Side-chain swaps in a minibinder against a HEAT repeat protein

A cysteine, flanked by tryptophans and charged residues, marked the largely helical site on the target, a HEAT repeat domain-containing protein from Planctomycetia. All structures and binding effects here were computed, and experiments might show otherwise.

Target: MDAMDENSLAKWVKYLSRGKGYASASCDFAELIWSDAVTQQQQIELLKTADANVRRAVAWAVSDLSRDNDAMRYLVNECFNDSDAGVRRNVWFAIRDTQCLSYDQKQQLVEKLGEEQDKVVLKLVHDVSSARQL

Starting binder, 86 residues: SLKEIWEKYFEKLKELKEKFKNDPKASKILEAAVKAFEEIEKIIDFFDKEDVLFYVMQIRGGAHRNGNVPELKKLLKEMLKEIEKE

This is the structural model for those sequences.
């Protein structure tokens, strides 16, 4: 599967960055992520460098696919304390449910989380911290 | 209102589940979506717009991950569009 054309990706990034129609645009962009038209390397680069609206869209698509791949591992290990609450919600949703991390690895991420104010993130973190080791 | 949108689309979801009752794969996915809507309905009065968007997006992603029911994904995308206008 060929990587998405750089011009096409830039148009998507500009579109997502606007914030208007965010959820609809994110759904369409997620299909491109789920089909690998937006490659793993492109997903990670967007998580590193894009604005919050774009990072949030990528985080949602990666977390929902829940596949053990490079983007998923980057997301859960590097984005759990992102400045954007929407990104953190998706990351902690993935951390809670993923099979890519051991119980101990998940607890280490809980210990690394600083002060958190978002009620959805707090609930997800609580779910992770209160889980029983199997 | 967010609750009115929620109720409208919950009814549409139940109709979609009935439409696919004889399709075992789609029925399983649609039943999971109905259960998720039931859980959120219990606490939706405490949610703002971004909370509702987050959970609807999670349900839609789950529908894709677990077997891809296009009609469900389309319904939830329409729901997201309506919520975003609030």
């Amino acid at each position: 599967m060929d990587a998405m054309d750089e011009n096409s990706l830039a148009k998507w990034v500009k579109y997502l960055s606007r914030g208007k129609g965010y959820a609809s645009a994110s759904c369409d962009f997620a299909e491109l992520i789920w089909s690998d038209a937006v490659t793993q390397q492109q997903q990670i680069e967007l998580l590193k460098t894009a604005d919050a609206n774009v990072r949030r869209a990528v985080a949602w698509a990666v977390s929902d696919l829940s596949r053990d791949n490079d983007a998923m591992r980057y997301l859960v290990n590097e984005c759990f304390n992102d400045s954007d609450a929407g990104v953190r919600r998706n990351v902690w949703f993935a951390i809670r449910d993923t099979q890519c991390l051991s119980y101990d690895q998940k607890q280490q991420l809980v210990e690394k989380l600083g002060e958190e104010q978002d009620k959805v993130v707090l609930k997800l973190v609580h779910d992770v911290s209160s889980a029983r080791q199997l | 209102s967010l609750k009115e949108i929620w109720e409208k689309y919950f009814e549409k979801l139940k109709e979609l589940k009935e439409k696919f009752k004889n399709d075992p794969k789609a029925s399983k996915i649609l039943e999971a979506a109905v259960k998720a809507f039931e859980e959120i309905e219990k606490i939706i009065d405490f949610f703002d717009k971004e909370d509702v968007l987050f959970y609807v997006m999670q349900i839609r992603g789950g529908a894709h991950r677990n077997g891809n029911v296009p009609e469900l994904k389309k319904l939830l995308k329409e729901m997201l569009k309506e919520i975003e206008k609030e």

Every swap was made in the binder, and each candidate was compared with the working design, the best so far.

1. H64F replaced a helix 3 histidine that rested against target Trp34. The substitution reduced predicted affinity. Phenylalanine still met Trp34, but binder Lys73 lost its salt bridge to target Glu31. A wholly nonpolar ring may have been a poor neighbor for that acid.

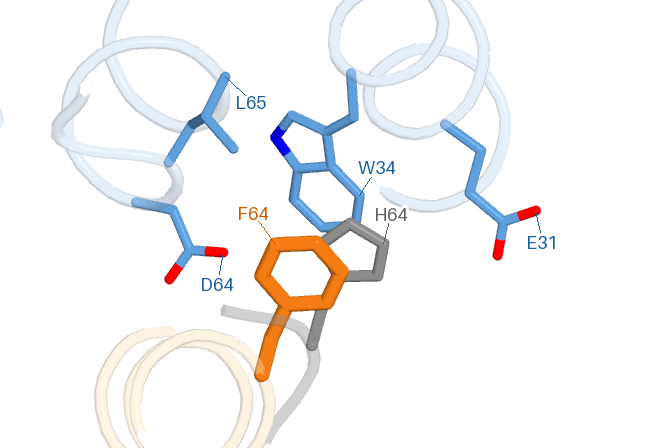
H64F near target Glu31 and Trp34, with the old side chain gray, the new one orange and target residues blue. These views use one predicted model apiece and draw its polar contacts as dashes; a bond that most other predictions lack is treated as absent in the text.

2. F54D removed a helix 3 ring that touched target Arg89, Asn90, Phe93 and Val120. Predicted binding went down sharply. Aspartate formed a salt bridge with Arg89 but reached none of the others, and the ion pair evidently could not repay the lost nonpolar packing.

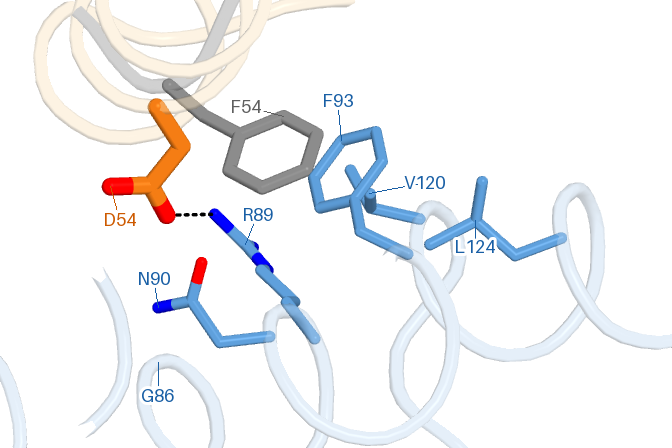
F54D near target Arg89, Asn90, Phe93 and Val120.

3. I40N+H64R changed a helix 2 isoleucine without steady target contact and the histidine on target Trp34. For modelled binding, the pair was detrimental. Arginine kept Trp34 and formed a salt bridge with target Asp64, but binder Met57 lost a backbone hydrogen bond to target Trp60. Asn40 stayed off the target; either swap could have been responsible.

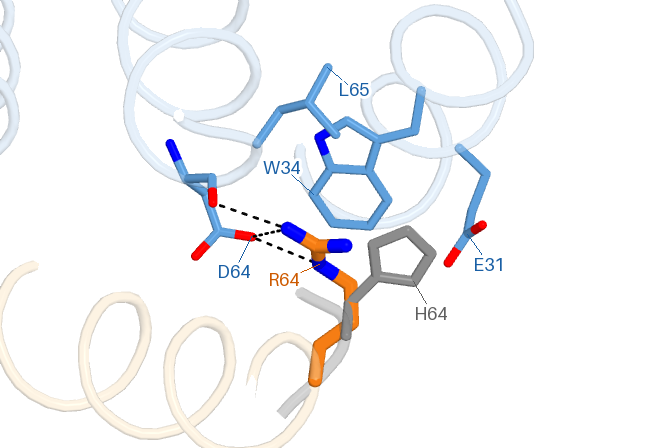
H64R near target Trp34 and Asp64.

4. E50L+R60Y altered two helix 3 residues: Glu50 grazed target Arg89, while Arg60 lay against target Cys27 and formed a salt bridge with Glu31. By the model's reckoning, this variant was a stronger binder, and it became the working design. Leu50 remained marginal. Tyr60 covered Cys27 and hydrogen-bonded to Glu31, which binder His64 now touched too. A ring with a polar tip plausibly suited this mixed surface, although neither swap was tested alone.

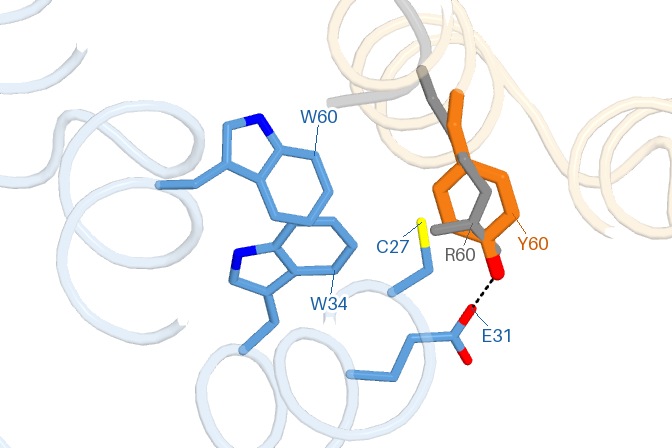
R60Y near target Cys27 and Glu31.

5. M57L+G61K changed, in helix 3, a methionine touching target Ala23 and Trp60 and a glycine that only brushed Trp34, Trp60 and Asp64. The swaps were about neutral for predicted affinity and were not kept. Leucine preserved the packing, while lysine reached both tryptophans and hydrogen-bonded to target Ser63. Contacts lost by binder Gln58, His64 and Arg65 may have offset these gains.

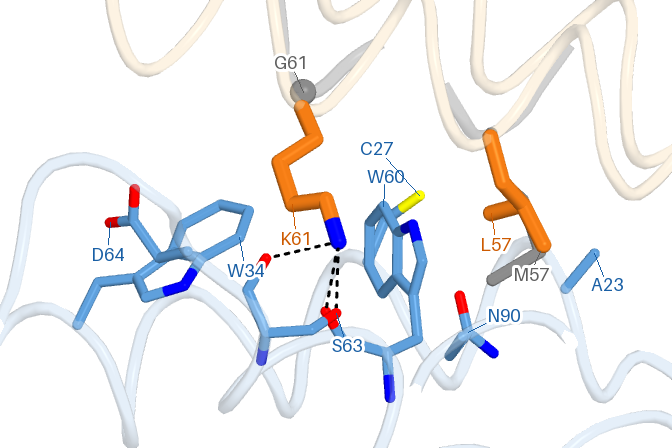
M57L+G61K near target Ala23, Trp34, Trp60 and Ser63.

6. Q58M+E84S replaced a helix 3 glutamine on target Phe93 and a helix 4 glutamate that hydrogen-bonded to the target backbone from Tyr22 to Ser24. Computed binding went down. Methionine added contact with target Trp60, but serine merely grazed Ala23. The likelier cost was the missing carboxylate, a natural partner for backbone NH groups at the start of a helix.

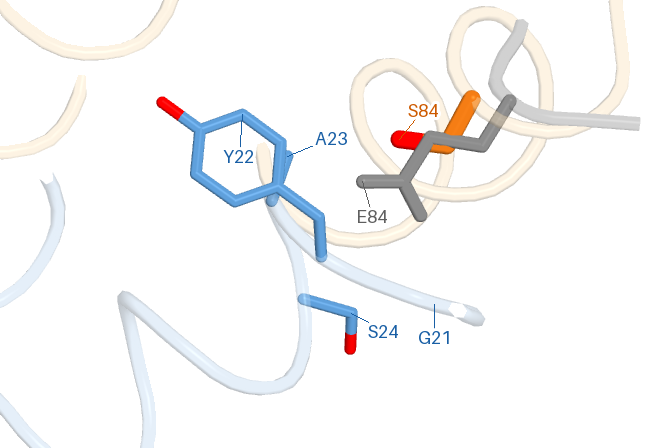
E84S near target Gly21, Tyr22, Ala23 and Ser24.

7. D51S+Y60H+L80I changed helix 3's Asp51, paired with target Arg89 and Lys119; Tyr60, on target Cys27 and Glu31; and helix 4's Leu80, on target Ala23 and Ser24. For predicted binding, the combination was severely detrimental. Serine kept only a hydrogen bond to Arg89, histidine missed Glu31, and isoleucine lost Ser24. All three losses may have contributed.

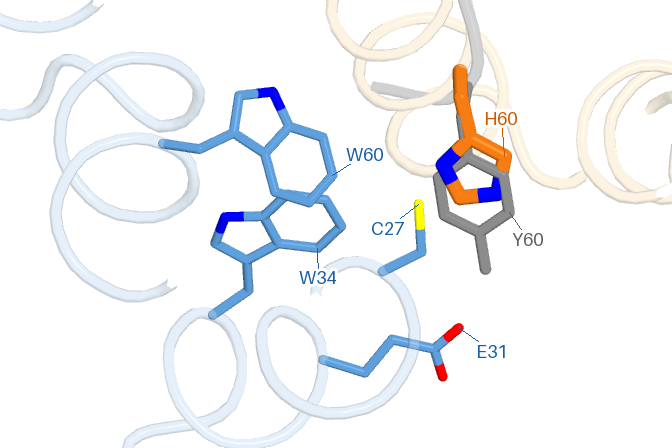
Y60H near target Cys27 and Glu31.

8. L50F+R65L replaced, in helix 3, the leucine skimming target Arg89 and an arginine bound to target Asp64 by a salt bridge and a backbone hydrogen bond. The model rated this variant about level with the working design, which stayed. Phe50 met target Arg56, Gly86 and Arg89, and the new leucine lay against target Asp64 and Leu65. Added packing perhaps balanced the lost polar bonds.

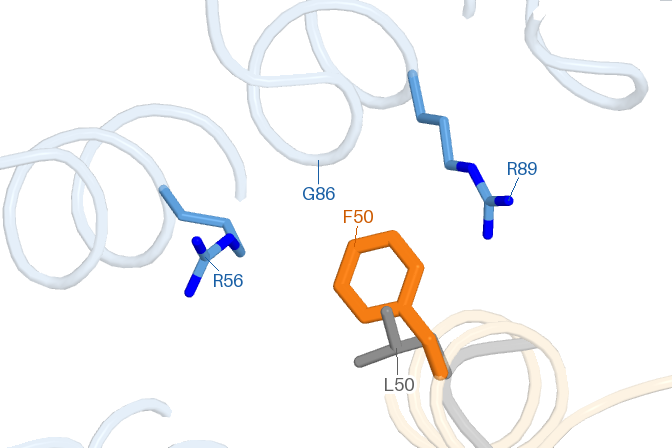
L50F near target Arg56, Gly86 and Arg89.

9. R65K+E84A changed the arginine on target Asp64 and the glutamate on the target's Tyr22–Ser24 backbone. The swaps lowered predicted affinity. Lysine kept the backbone hydrogen bond without the salt bridge, and alanine scarcely reached target Gly21. As with serine, losing the acid at position 84 was the probable cause.

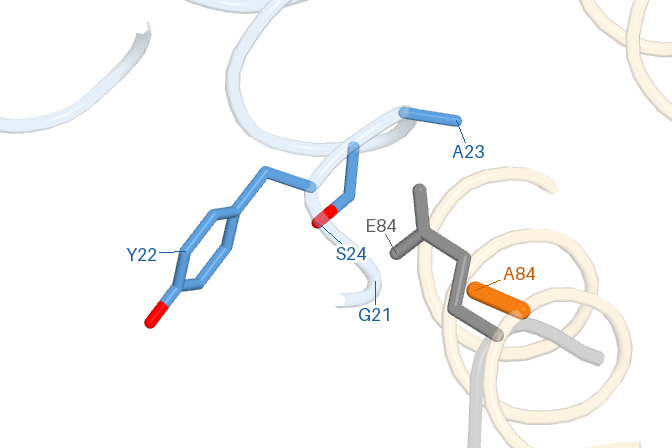
E84A near target Gly21, Tyr22, Ala23 and Ser24.

10. Y60W enlarged the ring that covered target Cys27 and hydrogen-bonded to Glu31. Modelled binding fell. Tryptophan touched target Cys27, Trp34 and Trp60, but Glu31 lost both that hydrogen bond and its salt bridge with binder Lys73. This lone swap suggested that satisfying Glu31 mattered more than extra aromatic surface.

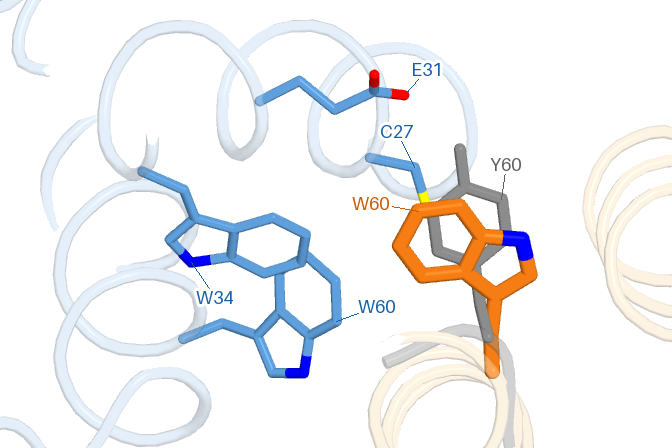
Y60W near target Cys27, Glu31, Trp34 and Trp60.

11. E78K+E84D changed two helix 4 glutamates, the first without steady target contact and the second on the target's Tyr22–Ser24 backbone. As far as predicted binding went, the pair was roughly neutral, and it was not adopted. Lys78 stayed clear, while aspartate hydrogen-bonded to the backbone of Ala23 and Ser24. The shorter acid apparently did much the same job.

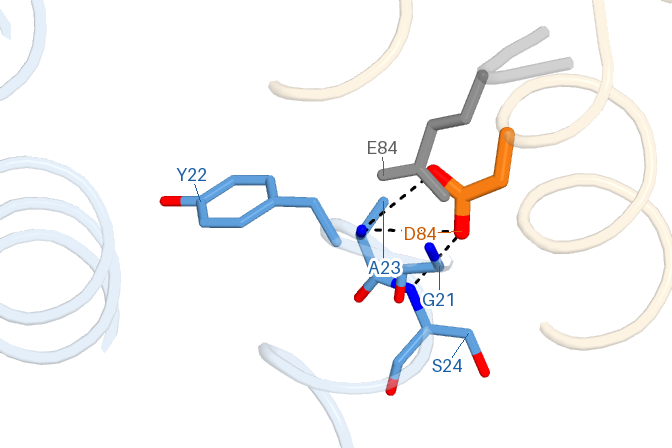
E84D near target Gly21, Ala23 and Ser24.

12. R65Y+E84Y put rings in place of the arginine on target Asp64 and the glutamate on target Tyr22–Ser24. The model judged the variant a weaker binder. Tyr65 hydrogen-bonded to target Trp34 and touched Leu65, while Tyr84 leaned on Ala23 without backbone hydrogen bonds. Bulk seemed no substitute for the acid, though Arg65's bonds were also gone.

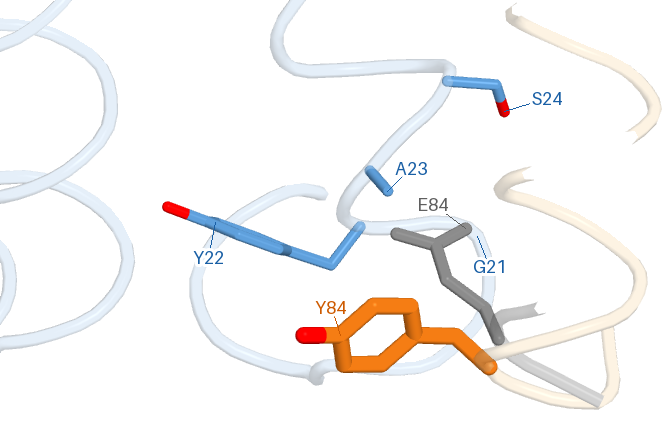
E84Y near target Gly21, Tyr22, Ala23 and Ser24.

13. L53Y+H64N+K81Q changed helix 3's Leu53, grazing target Ala23; His64, on target Glu31 and Trp34; and helix 4's Lys81, on target Ser24. The substitutions reduced computed affinity. Tyrosine settled against Ala23 and glutamine hydrogen-bonded to Ser24, but asparagine lost Glu31. This fitted a preference for histidine at position 64 without isolating it.

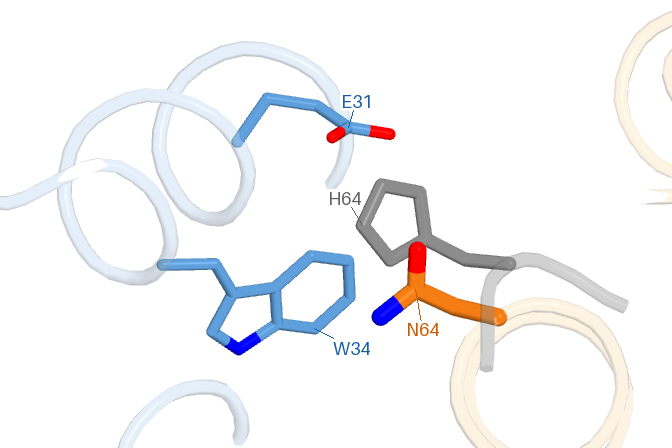
H64N near target Glu31 and Trp34.

14. D51E+L53E+K81R replaced the aspartate paired with target Arg89 and Lys119, the leucine near target Ala23 and the lysine on target Ser24. Predicted binding went up, and all three swaps entered the working design. Glu51 gave up both salt bridges and touched target Val120, Glu53 only brushed Ala23, and Arg81 hydrogen-bonded to Ser24. Binder Glu84 exchanged its backbone bonds to target Tyr22 and Ala23 for one to Gly21. These mixed changes did not clearly explain the gain.

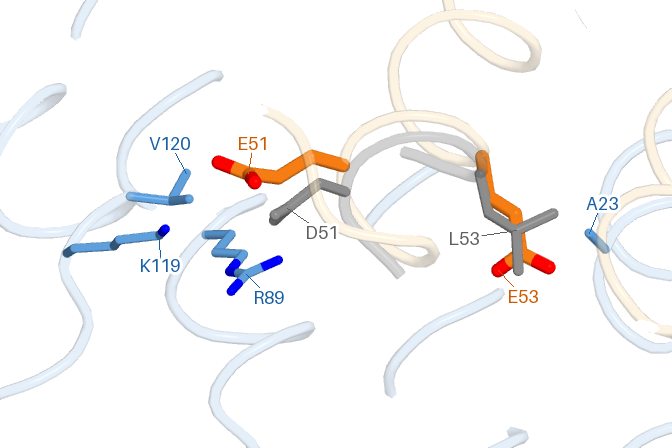
D51E+L53E near target Ala23, Arg89, Lys119 and Val120.

15. E38K reversed a charge in helix 2 that had no steady target contact. For modelled binding, it was beneficial, and it was carried forward. Lys38 also stayed off the target, but binder Asp48 gained a salt bridge to target Arg89, and binder Phe54 reached target Trp60. The effect was presumably indirect, through overall charge or a shift in the helices.

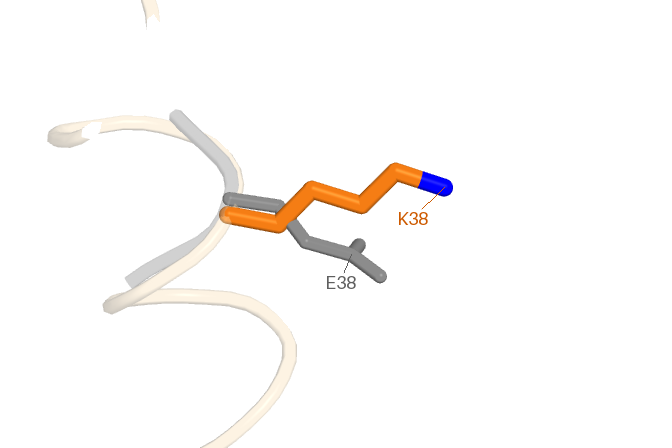
E38K, with no target residue close enough to be drawn.

16. D48G+Y60H removed the loop aspartate paired with target Arg89 and the tyrosine now spanning target Cys27, Glu31 and Trp34. By the model's reckoning, this was a far weaker binder. Glycine made no steady contact, and histidine again missed Glu31. Binder Glu51 took over Arg89 but came close to target Asp118. Lost bonds and like-charge repulsion may both have counted.

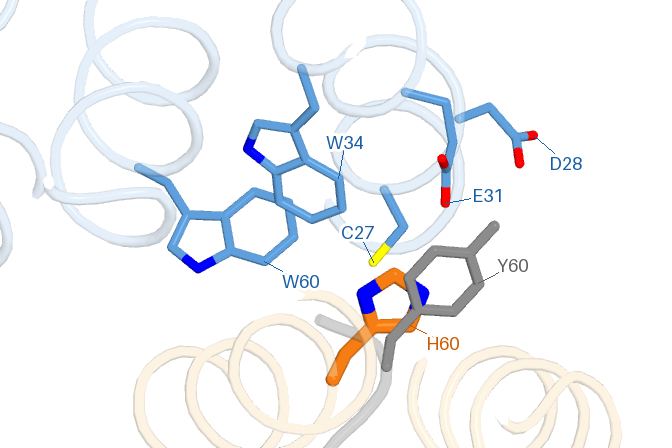
Y60H near target Cys27, Glu31, Trp34 and Trp60.

17. L50F+Y60K+R81M changed the leucine near target Arg89, the tyrosine across target Cys27, Glu31 and Trp34, and the arginine bonded to target Ser24. The swaps greatly reduced predicted affinity. Phe50 made a backbone hydrogen bond to Arg89, but lysine kept only Cys27, methionine lost steady contact, and binder Asp48's salt bridge vanished. Losing tyrosine probably contributed, since all its replacements left Glu31 without a hydrogen bond from this position.

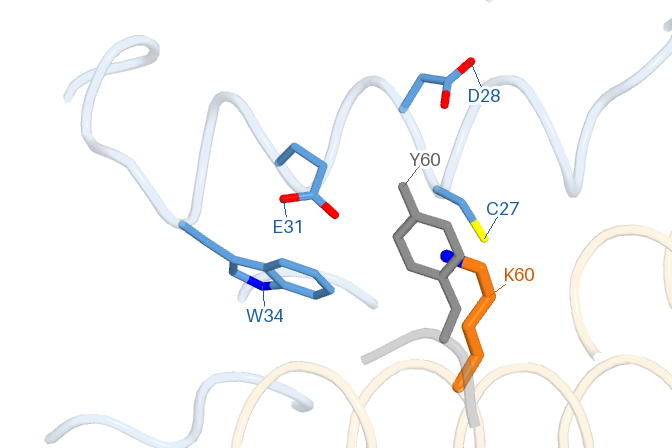
Y60K near target Cys27, Glu31 and Trp34.

The best design overall was candidate 15, carrying E38K+E50L+D51E+L53E+R60Y+K81R. It was predicted to bind far better than the starting design, with a confidently modelled interface.

Final binder: SLKEIWEKYFEKLKELKEKFKNDPKASKILEAAVKAFKEIEKIIDFFDKLEVEFYVMQIYGGAHRNGNVPELKKLLKEMLREIEKE

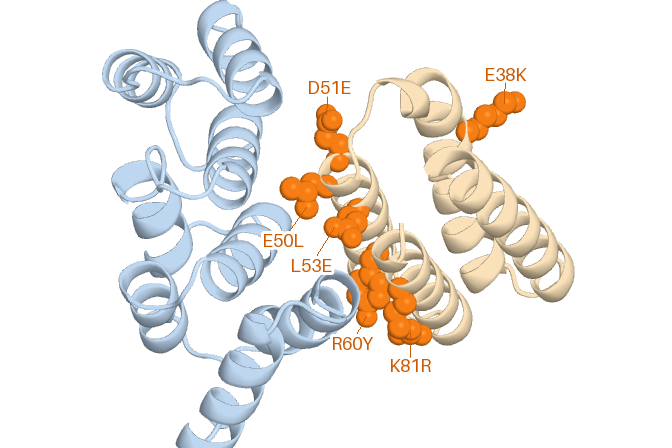
The final complex, with the target pale blue, the binder pale orange and the changed side chains as orange spheres.

The predictions favored an interface carried by helices 3 and 4. Single swaps supported phenylalanine at binder position 54 against target Phe93 and Trp60, tyrosine at 60 covering target Cys27 and bonding to Glu31, histidine at 64 beside target Trp34, and lysine at the outlying position 38. Combined swaps pointed to an acid at 84 for the target backbone around Gly21–Ser24, and allowed methionine or leucine at 57. Around this core, binder Asp48, Arg65, Lys73 and Lys77 paired with target Arg89, Asp64, Glu31 and Asp28, respectively, and binder Arg81 bonded to target Ser24, though none of these was tested alone. The predictions argued against trading the ring at 54 for a charge, removing the acid at 84, or adding bulk at the expense of target Glu31's polar partners.